Side-chain substitutions in a nanobody directed at a Mycolicibacterium PASTA domain-containing protein

The target was a PASTA domain-containing protein from Mycolicibacterium, and the sequence used may represent only one domain of it. The site comprised two loop regions and neighbouring helix and strand residues. All structures and effects on binding described here were computed, and none was measured experimentally.

Target sequence: MKKLLVAAMTVGMAVASSSTAAAEPSWTMPNLVGMDLQGAQDAIQSLTRGAVWFSGSTDLTGKGRAQIIDRNWQVCTSTPAAGATITTSTAVRFGVVRDTEKCP

Starting nanobody sequence: QVQLQESGGGLVQPGGSLRLSCAASGFLSSYKKLRWYRQAPGEEREFVAFIWSDDGDTNYADSVKGRFTISRDNGKNTLYLQMNSLKPEDTAVYFCVAIDDDGDQSWGQGTQVTVSS

Folding the sequences together gives this model.
């Protein structure tokens, strides 16, 4: 509770609350670089309470490998980038490599 | 599969420091990558830092950059996390994770860090 109250929620709420007339919820994209893909997708679902649960991923090596077991992949990039505003209509995508590979 | 044991957690005041240790039953130098995660109650786990075993290259979450340092001592076969300028939002259970060449993960049991006045 104290952790949520102090840093992220207070600062984010102050910025977002200036737009109180709009009904659409929004969130600040967290920095998920270095996270495993499963954890990154879980973080988006938890942050948005499932409102933004579609997230895609792309193999940055160009090898076209499918992310079958998300836990085995490491996040290198995100769109939108950390700090951007996301809404229920935002397409969140992660650029990934295997957890044993270095980000390009 | 390596067995990992974290230690060094505890209660600390804001602005304080702690050093976490992760001891291993096998040689840590034989693992591809070593990582710290943390998880606060009711939240998803969060990446903290990792270090590559081959060249020592490191990566940190933005929330901890400049305050936390991941390191390894091969002589003691121990992974460390030096945590400085601690804040209440750093309160969590901290886990060390070793990733082998096949991508398989071995997790420790975790150590509690509590930052409160």
């Amino acid at each position: 509770m104290k952790k949520l109250l102090v840093a992220a929620m207070t600062v984010g709420m102050a910025v977002a609350s200036s737009s109180t007339a709009a009904a659409e919820p929004s969130w600040t994209m967290p920095n998920l670089v270095g996270m495993d893909l499963q954890g990154a997708q879980d973080a988006i679902q938890s942050l948005t309470r499932g409102a933004v649960w579609f997230s895609g991923s792309t193999d940055l090596t160009g090898k076209g490998r499918a992310q079958i077991i998300d836990r085995n992949w490491q996040v290198c990039t995100s769109t939108p980038a950390a700090g951007a505003t996301i809404t229920t209509s935002t397409a969140v995508r992660f650029g990934v490599v295997r957890d044993t590979e270095k980000c390009p | 599969q390596v067995q990992l044991q974290e230690s060094g957690g505890g209660l600390v005041q804001p602005g304080g420091s702690l050093r976490l240790s992760c001891a291993a039953s096998g040689f840590l130098s034989s693992y591809k990558k070593l990582r710290w995660y943390r998880q606060a109650p009711g939240e998803e786990r969060e990446f903290v830092a990792f270090i590559w075993s081959d060249d020592g290259d490191t990566n940190y979450a933005d929330s901890v950059k400049g305050r936390f340092t991941i390191s390894r001592d091969n002589g003691k076969n121990t992974l460390y996390l030096q945590m400085n300028s601690l804040k209440p939002e750093d309160t969590a259970v901290y886990f060390c994770v070793a990733i082998d060449d096949d991508g398989d993960q071995s997790w420790g049991q975790g150590t509690q860090v509590t930052v409160s006045s």

Numbering is sequential along each chain rather than by an antibody scheme. In the starting model, the nanobody's first two complementarity-determining loops, CDR1 and CDR2, faced the target loop from Asp99 to Lys102. Its framework met the other region, where Tyr37 and Phe47 lay against target Met35, Tyr37 and Arg45 engaged target Asp36, and Asp62 hydrogen-bonded to target Asn31. Each design was made from, and compared with, the best design so far.

The first design, Lys32Arg in CDR1, was predicted to bind better. Lysine had rested against target Thr100, and arginine kept that contact while adding a hydrogen bond to the Thr100 backbone. Its longer reach and broad guanidinium group probably suited this loop backbone. The substitution was carried forward.

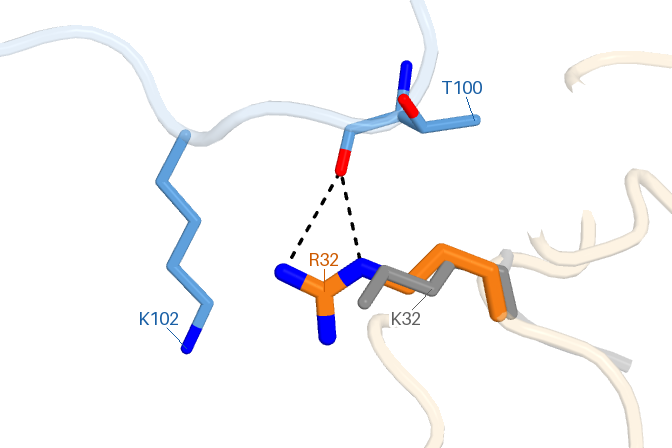
Lys32Arg near target Thr100 and Lys102, with the old side chain in gray, the new one in orange and target residues in blue. Each close-up shows one of several predicted models, with close polar atoms joined by dashes; only those that persist from model to model count as bonds in the text.

Arg32Lys/Trp52Tyr/Asp55Gly was strongly disfavored by the calculation. Besides reversing the previous substitution, it altered CDR2, where Trp52 had lain across target Thr100, Glu101 and Lys102, and Asp55 had formed a salt bridge with Lys102. The variant could not be placed reliably on the target, and the cost could not be divided among the substitutions.

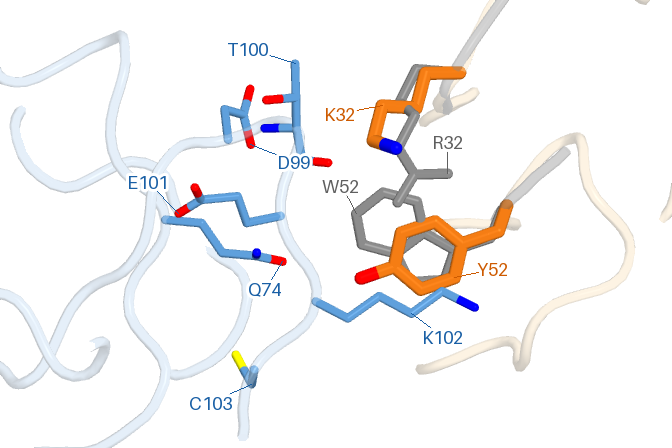
Trp52Tyr and Arg32Lys laid onto the earlier pose, near target Gln74 and Asp99 to Cys103.

With Lys33Arg/Asp55Ala, computed binding went down sharply. Lys33 in CDR1 had engaged target Asp99 through packing, a salt bridge and a backbone hydrogen bond. Arginine preserved the charge but may have been too bulky for that arrangement, while alanine could not replace the bridge from Asp55 to target Lys102. No dependable pose remained to distinguish these explanations.

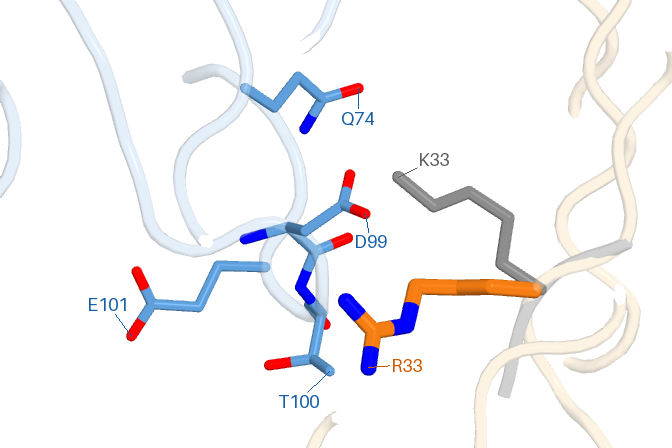
Lys33Arg laid onto the earlier pose, near target Gln74, Asp99, Thr100 and Glu101.

Arg32Asn/Asp54Gln/Gln105Asn was predicted to bind far worse. In the best design so far, Asp54 in CDR2 also paired with target Lys102, and Gln105 in CDR3 grazed target Arg71 and Asp99. The variant's position was uncertain. Plausibly, the short asparagine at 32 could not reach the target Thr100 backbone, although the other changes may have contributed.

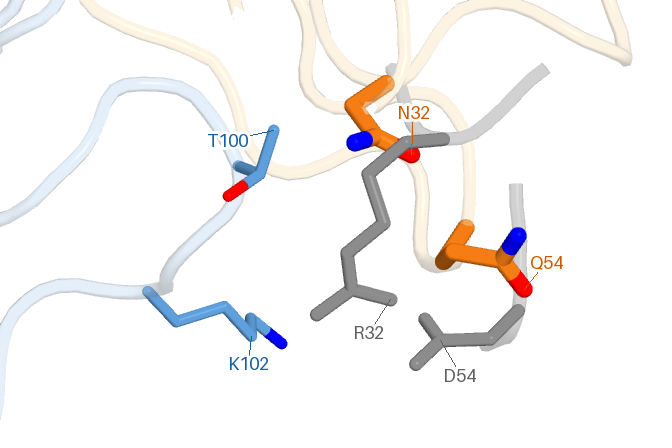
Arg32Asn and Asp54Gln near target Thr100 and Lys102.

Asp101Glu, in CDR3, left computed binding essentially unchanged. Both acids made only glancing contact with target Thr100, so the extra methylene group apparently found nothing useful to reach. The Lys32Arg design remained the best so far.

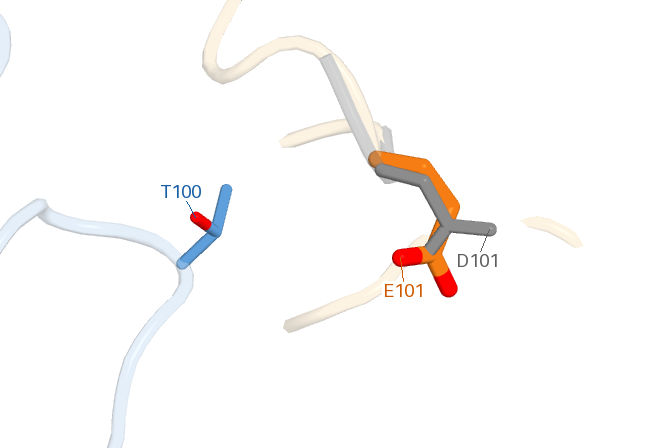
Asp101Glu near target Thr100.

For Arg35Asn/Phe50Tyr/Asp55Gln, the modelled interface deteriorated. Arg35 in CDR1 had formed a salt bridge with target Asp99, and Phe50 in CDR2 had rested on target Gln74. Neutral amides at 35 and 55 could not sustain the ion pairs with target Asp99 and Lys102, a likely cost, but without a trustworthy pose the effect of the tyrosine hydroxyl could not be judged.

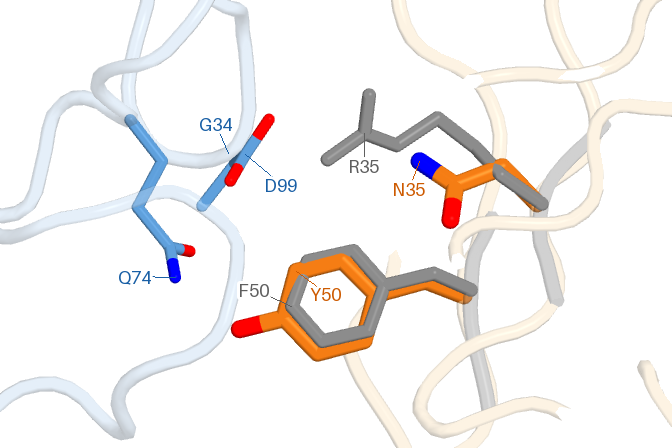
Phe50Tyr and Arg35Asn near target Gly34, Gln74 and Asp99.

Asp55Gly/Asp102Asn was predicted to weaken binding greatly. Asp102 in CDR3 had only brushed target Arg98 and Thr100, whereas Asp55 had a salt bridge with target Lys102. Removing both negative charges near these basic residues left no well-defined complex. Every design lacking Asp55 had now fared poorly, though it had never been replaced alone.

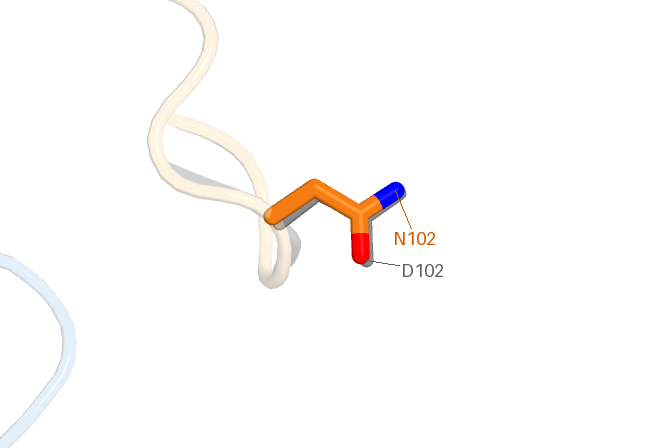
Asp102Asn laid onto the earlier pose, with no target residue close enough to be drawn.

Trp52Tyr on its own was predicted to bind much worse, and the model no longer settled on a binding position. This isolated the importance of the CDR2 tryptophan. Its fused rings had covered target Thr100, Glu101 and Lys102, and the smaller, more polar tyrosine ring presumably could not offer these residues the same broad surface.

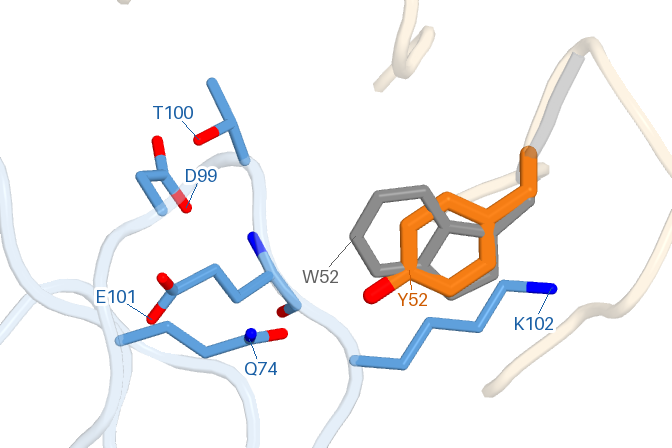
Trp52Tyr laid onto the earlier pose, near target Gln74 and Asp99 to Lys102.

Asp54Ser made no appreciable difference to predicted binding and was not kept. Serine gave up the salt bridge with target Lys102 and found no lasting contact, but nearby Asp57 of the nanobody formed a bridge to the same lysine. One acid appeared able to stand in for another.

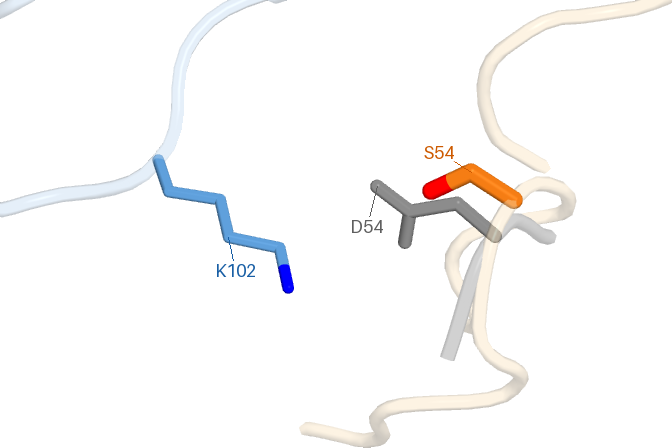
Asp54Ser near target Lys102.

The CDR3 pair Asp101Glu/Gln105Val was favored by the calculation and became the best design so far. Glu101 still only skimmed target Thr100, and Val105 lost the glutamine's marginal contacts with target Arg71 and Asp99. Elsewhere, nanobody Arg35 gained a hydrogen bond to the backbone of target Gly34. Since Asp101Glu alone had been neutral, the valine or the combination seemed responsible, perhaps through a small shift in how the nanobody sat.

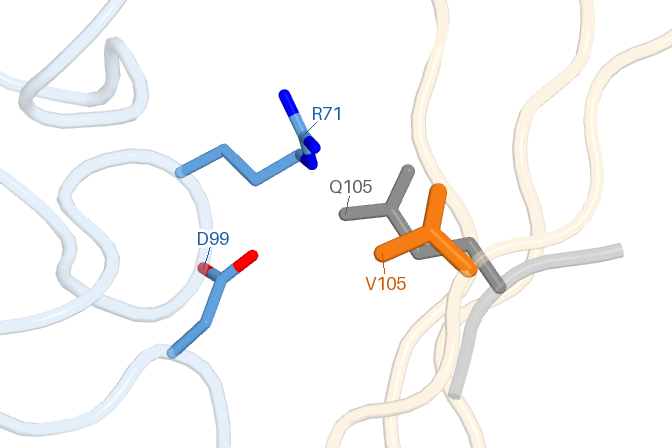
Gln105Val near target Arg71 and Asp99.

When Leu28Ile/Asp54Ser was introduced, computed binding fell steeply. Neither side chain at CDR1 position 28 made persistent contact with the target, and Ser54 again gave up the bridge to target Lys102, this time with no replacement appearing. Nanobody Arg35 also lost its bond to target Gly34, and framework Glu44 its contact with target Ala43. Given the earlier tolerance of Asp54Ser, the branched isoleucine may have disturbed CDR1, but it was not tested separately.

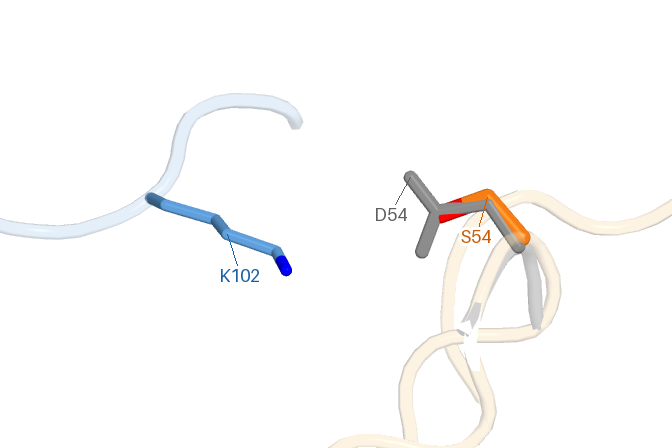
Asp54Ser near target Lys102.

Arg32Lys/Trp52Tyr was heavily disfavored, with no credible placement on the target. It removed both the arginine that bonded to the target Thr100 backbone and the tryptophan that covered the same loop. The result agreed with the earlier single substitutions, which had favored arginine at 32 and tryptophan at 52.

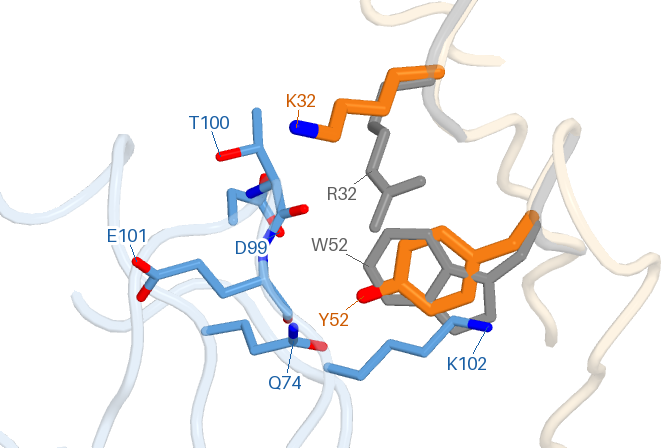
Trp52Tyr and Arg32Lys laid onto the earlier pose, near target Gln74 and Asp99 to Lys102.

Asp100Ile, in CDR3, was predicted to bind about equally well and was set aside. The aspartate had been at the edge of contact with target Thr100, and isoleucine made no consistent contact. Exchanging an acid for a hydrophobic side chain probably mattered little because the position was peripheral.

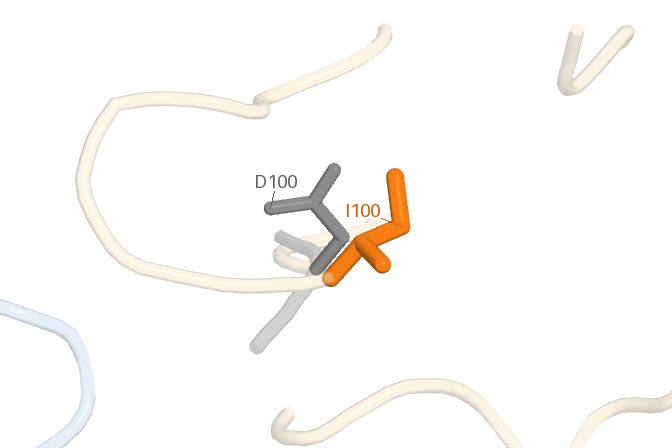
Asp100Ile, with no target residue close enough to be drawn.

Tyr31Phe/Asp54Ser/Asp100Ile was predicted to strengthen binding, and all three substitutions were carried forward. None of the new side chains held a steady contact with the target, nor had Tyr31 in CDR1. However, nanobody Asp57 again replaced Asp54 as a partner for target Lys102, and nanobody Asp102 gained a salt bridge with target Arg98. The benefit therefore seemed indirect, arising from better placement of existing acids, and could not be assigned to any one substitution.

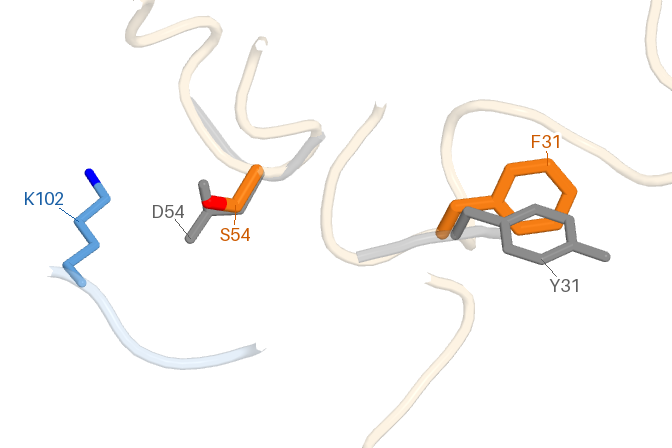
Asp54Ser and Tyr31Phe near target Lys102.

With Arg32Asn/Phe50Ser/Asp102His, the modelled interface deteriorated severely and the pose became unreliable. Phe50 had by then been only lightly touching target Gly34 and Gln74, but Arg32 had bonded to the target Thr100 backbone and Asp102 had paired with target Arg98. A shorter side chain at 32 and the loss of charge at 102 were both plausible causes, and an effect of losing the ring at 50 could not be excluded.

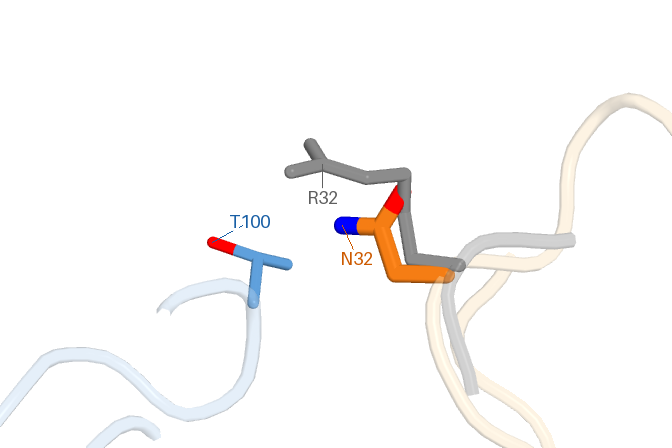
Arg32Asn laid onto the earlier pose, near target Thr100.

Asp102Trp alone was predicted to bind far worse, leaving no convincing complex. A large neutral ring could not reproduce the salt bridge with target Arg98 and may also have crowded the site. Together with the asparagine and histidine variants, this suggested that the position was best served by a small acid.

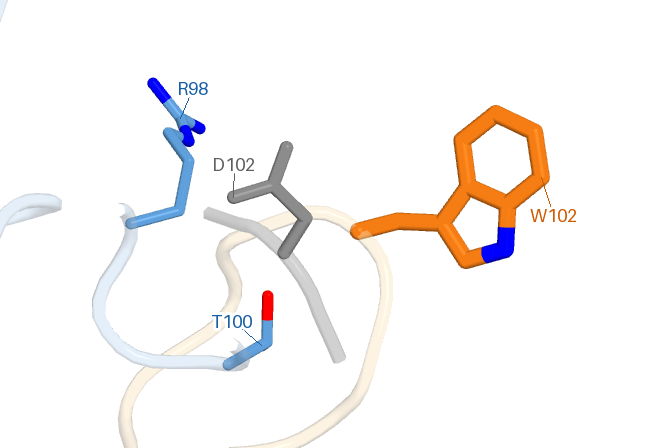
Asp102Trp laid onto the earlier pose, near target Arg98 and Thr100.

Arg35Gly lowered computed binding markedly. The arginine had linked the two target loop regions, bonding to the Gly34 backbone while forming a salt bridge with Asp99. Glycine could do neither, and the nanobody's position became uncertain. Loss of this long, charged side chain would also account for the earlier design containing Arg35Asn.

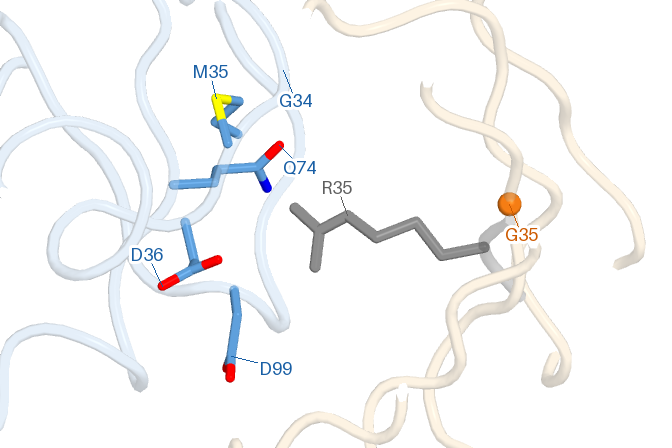
Arg35Gly near target Gly34, Met35, Asp36, Gln74 and Asp99.

The best design overall thus carried Tyr31Phe/Lys32Arg/Asp54Ser/Asp100Ile/Asp101Glu/Gln105Val. It was predicted to bind far better than the starting nanobody, although confidence in its modelled interface was only moderate.

Final nanobody sequence: QVQLQESGGGLVQPGGSLRLSCAASGFLSSFRKLRWYRQAPGEEREFVAFIWSSDGDTNYADSVKGRFTISRDNGKNTLYLQMNSLKPEDTAVYFCVAIIEDGDVSWGQGTQVTVSS

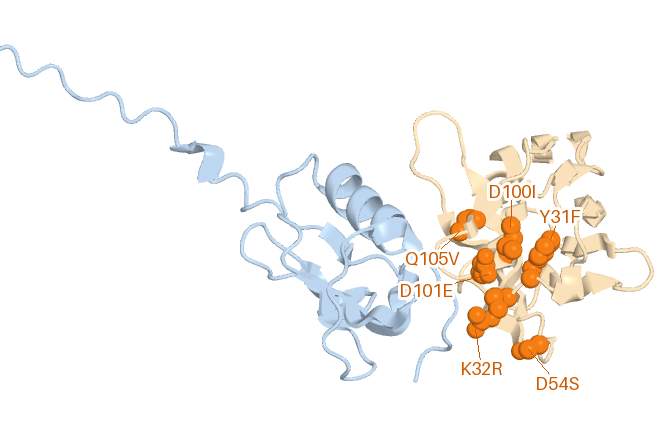
The final complex, with the target in pale blue, the nanobody in pale orange and side chains that differ from the start as orange spheres.

Taken together, the predictions favored a binder that matched the alternating charges of the target segment from Arg98 to Lys102. Basic side chains in CDR1 served its middle, with Arg32 bonding to the target Thr100 backbone and Lys33 and Arg35 pairing with target Asp99. Lys33 also reached target Gln74, and Arg35 the target Gly34 backbone. Acids served the ends, with Asp102 facing target Arg98, and Asp55 and Asp57 facing target Lys102. Trp52 supplied a broad aromatic surface over the loop. Framework Tyr37, Arg45, Phe47 and Asp62 held the target region from Asn31 to Asp36, while Glu44 lay against a helix despite the like charge of target Asp42, but none of these was varied.

The calculations argued most directly against a smaller ring at 52, removal of the arginine at 35 and a bulky neutral residue at 102, and they preferred arginine to lysine at 32. Replacing Lys33 or Asp55 was disfavored only in combination with other changes. Positions 54, 100 and 101 were more tolerant, with the loss of Asp54 accepted when Asp57 took over its role. The predictions favored preserving the charged and aromatic core, and judging peripheral substitutions by whether they helped it engage the target.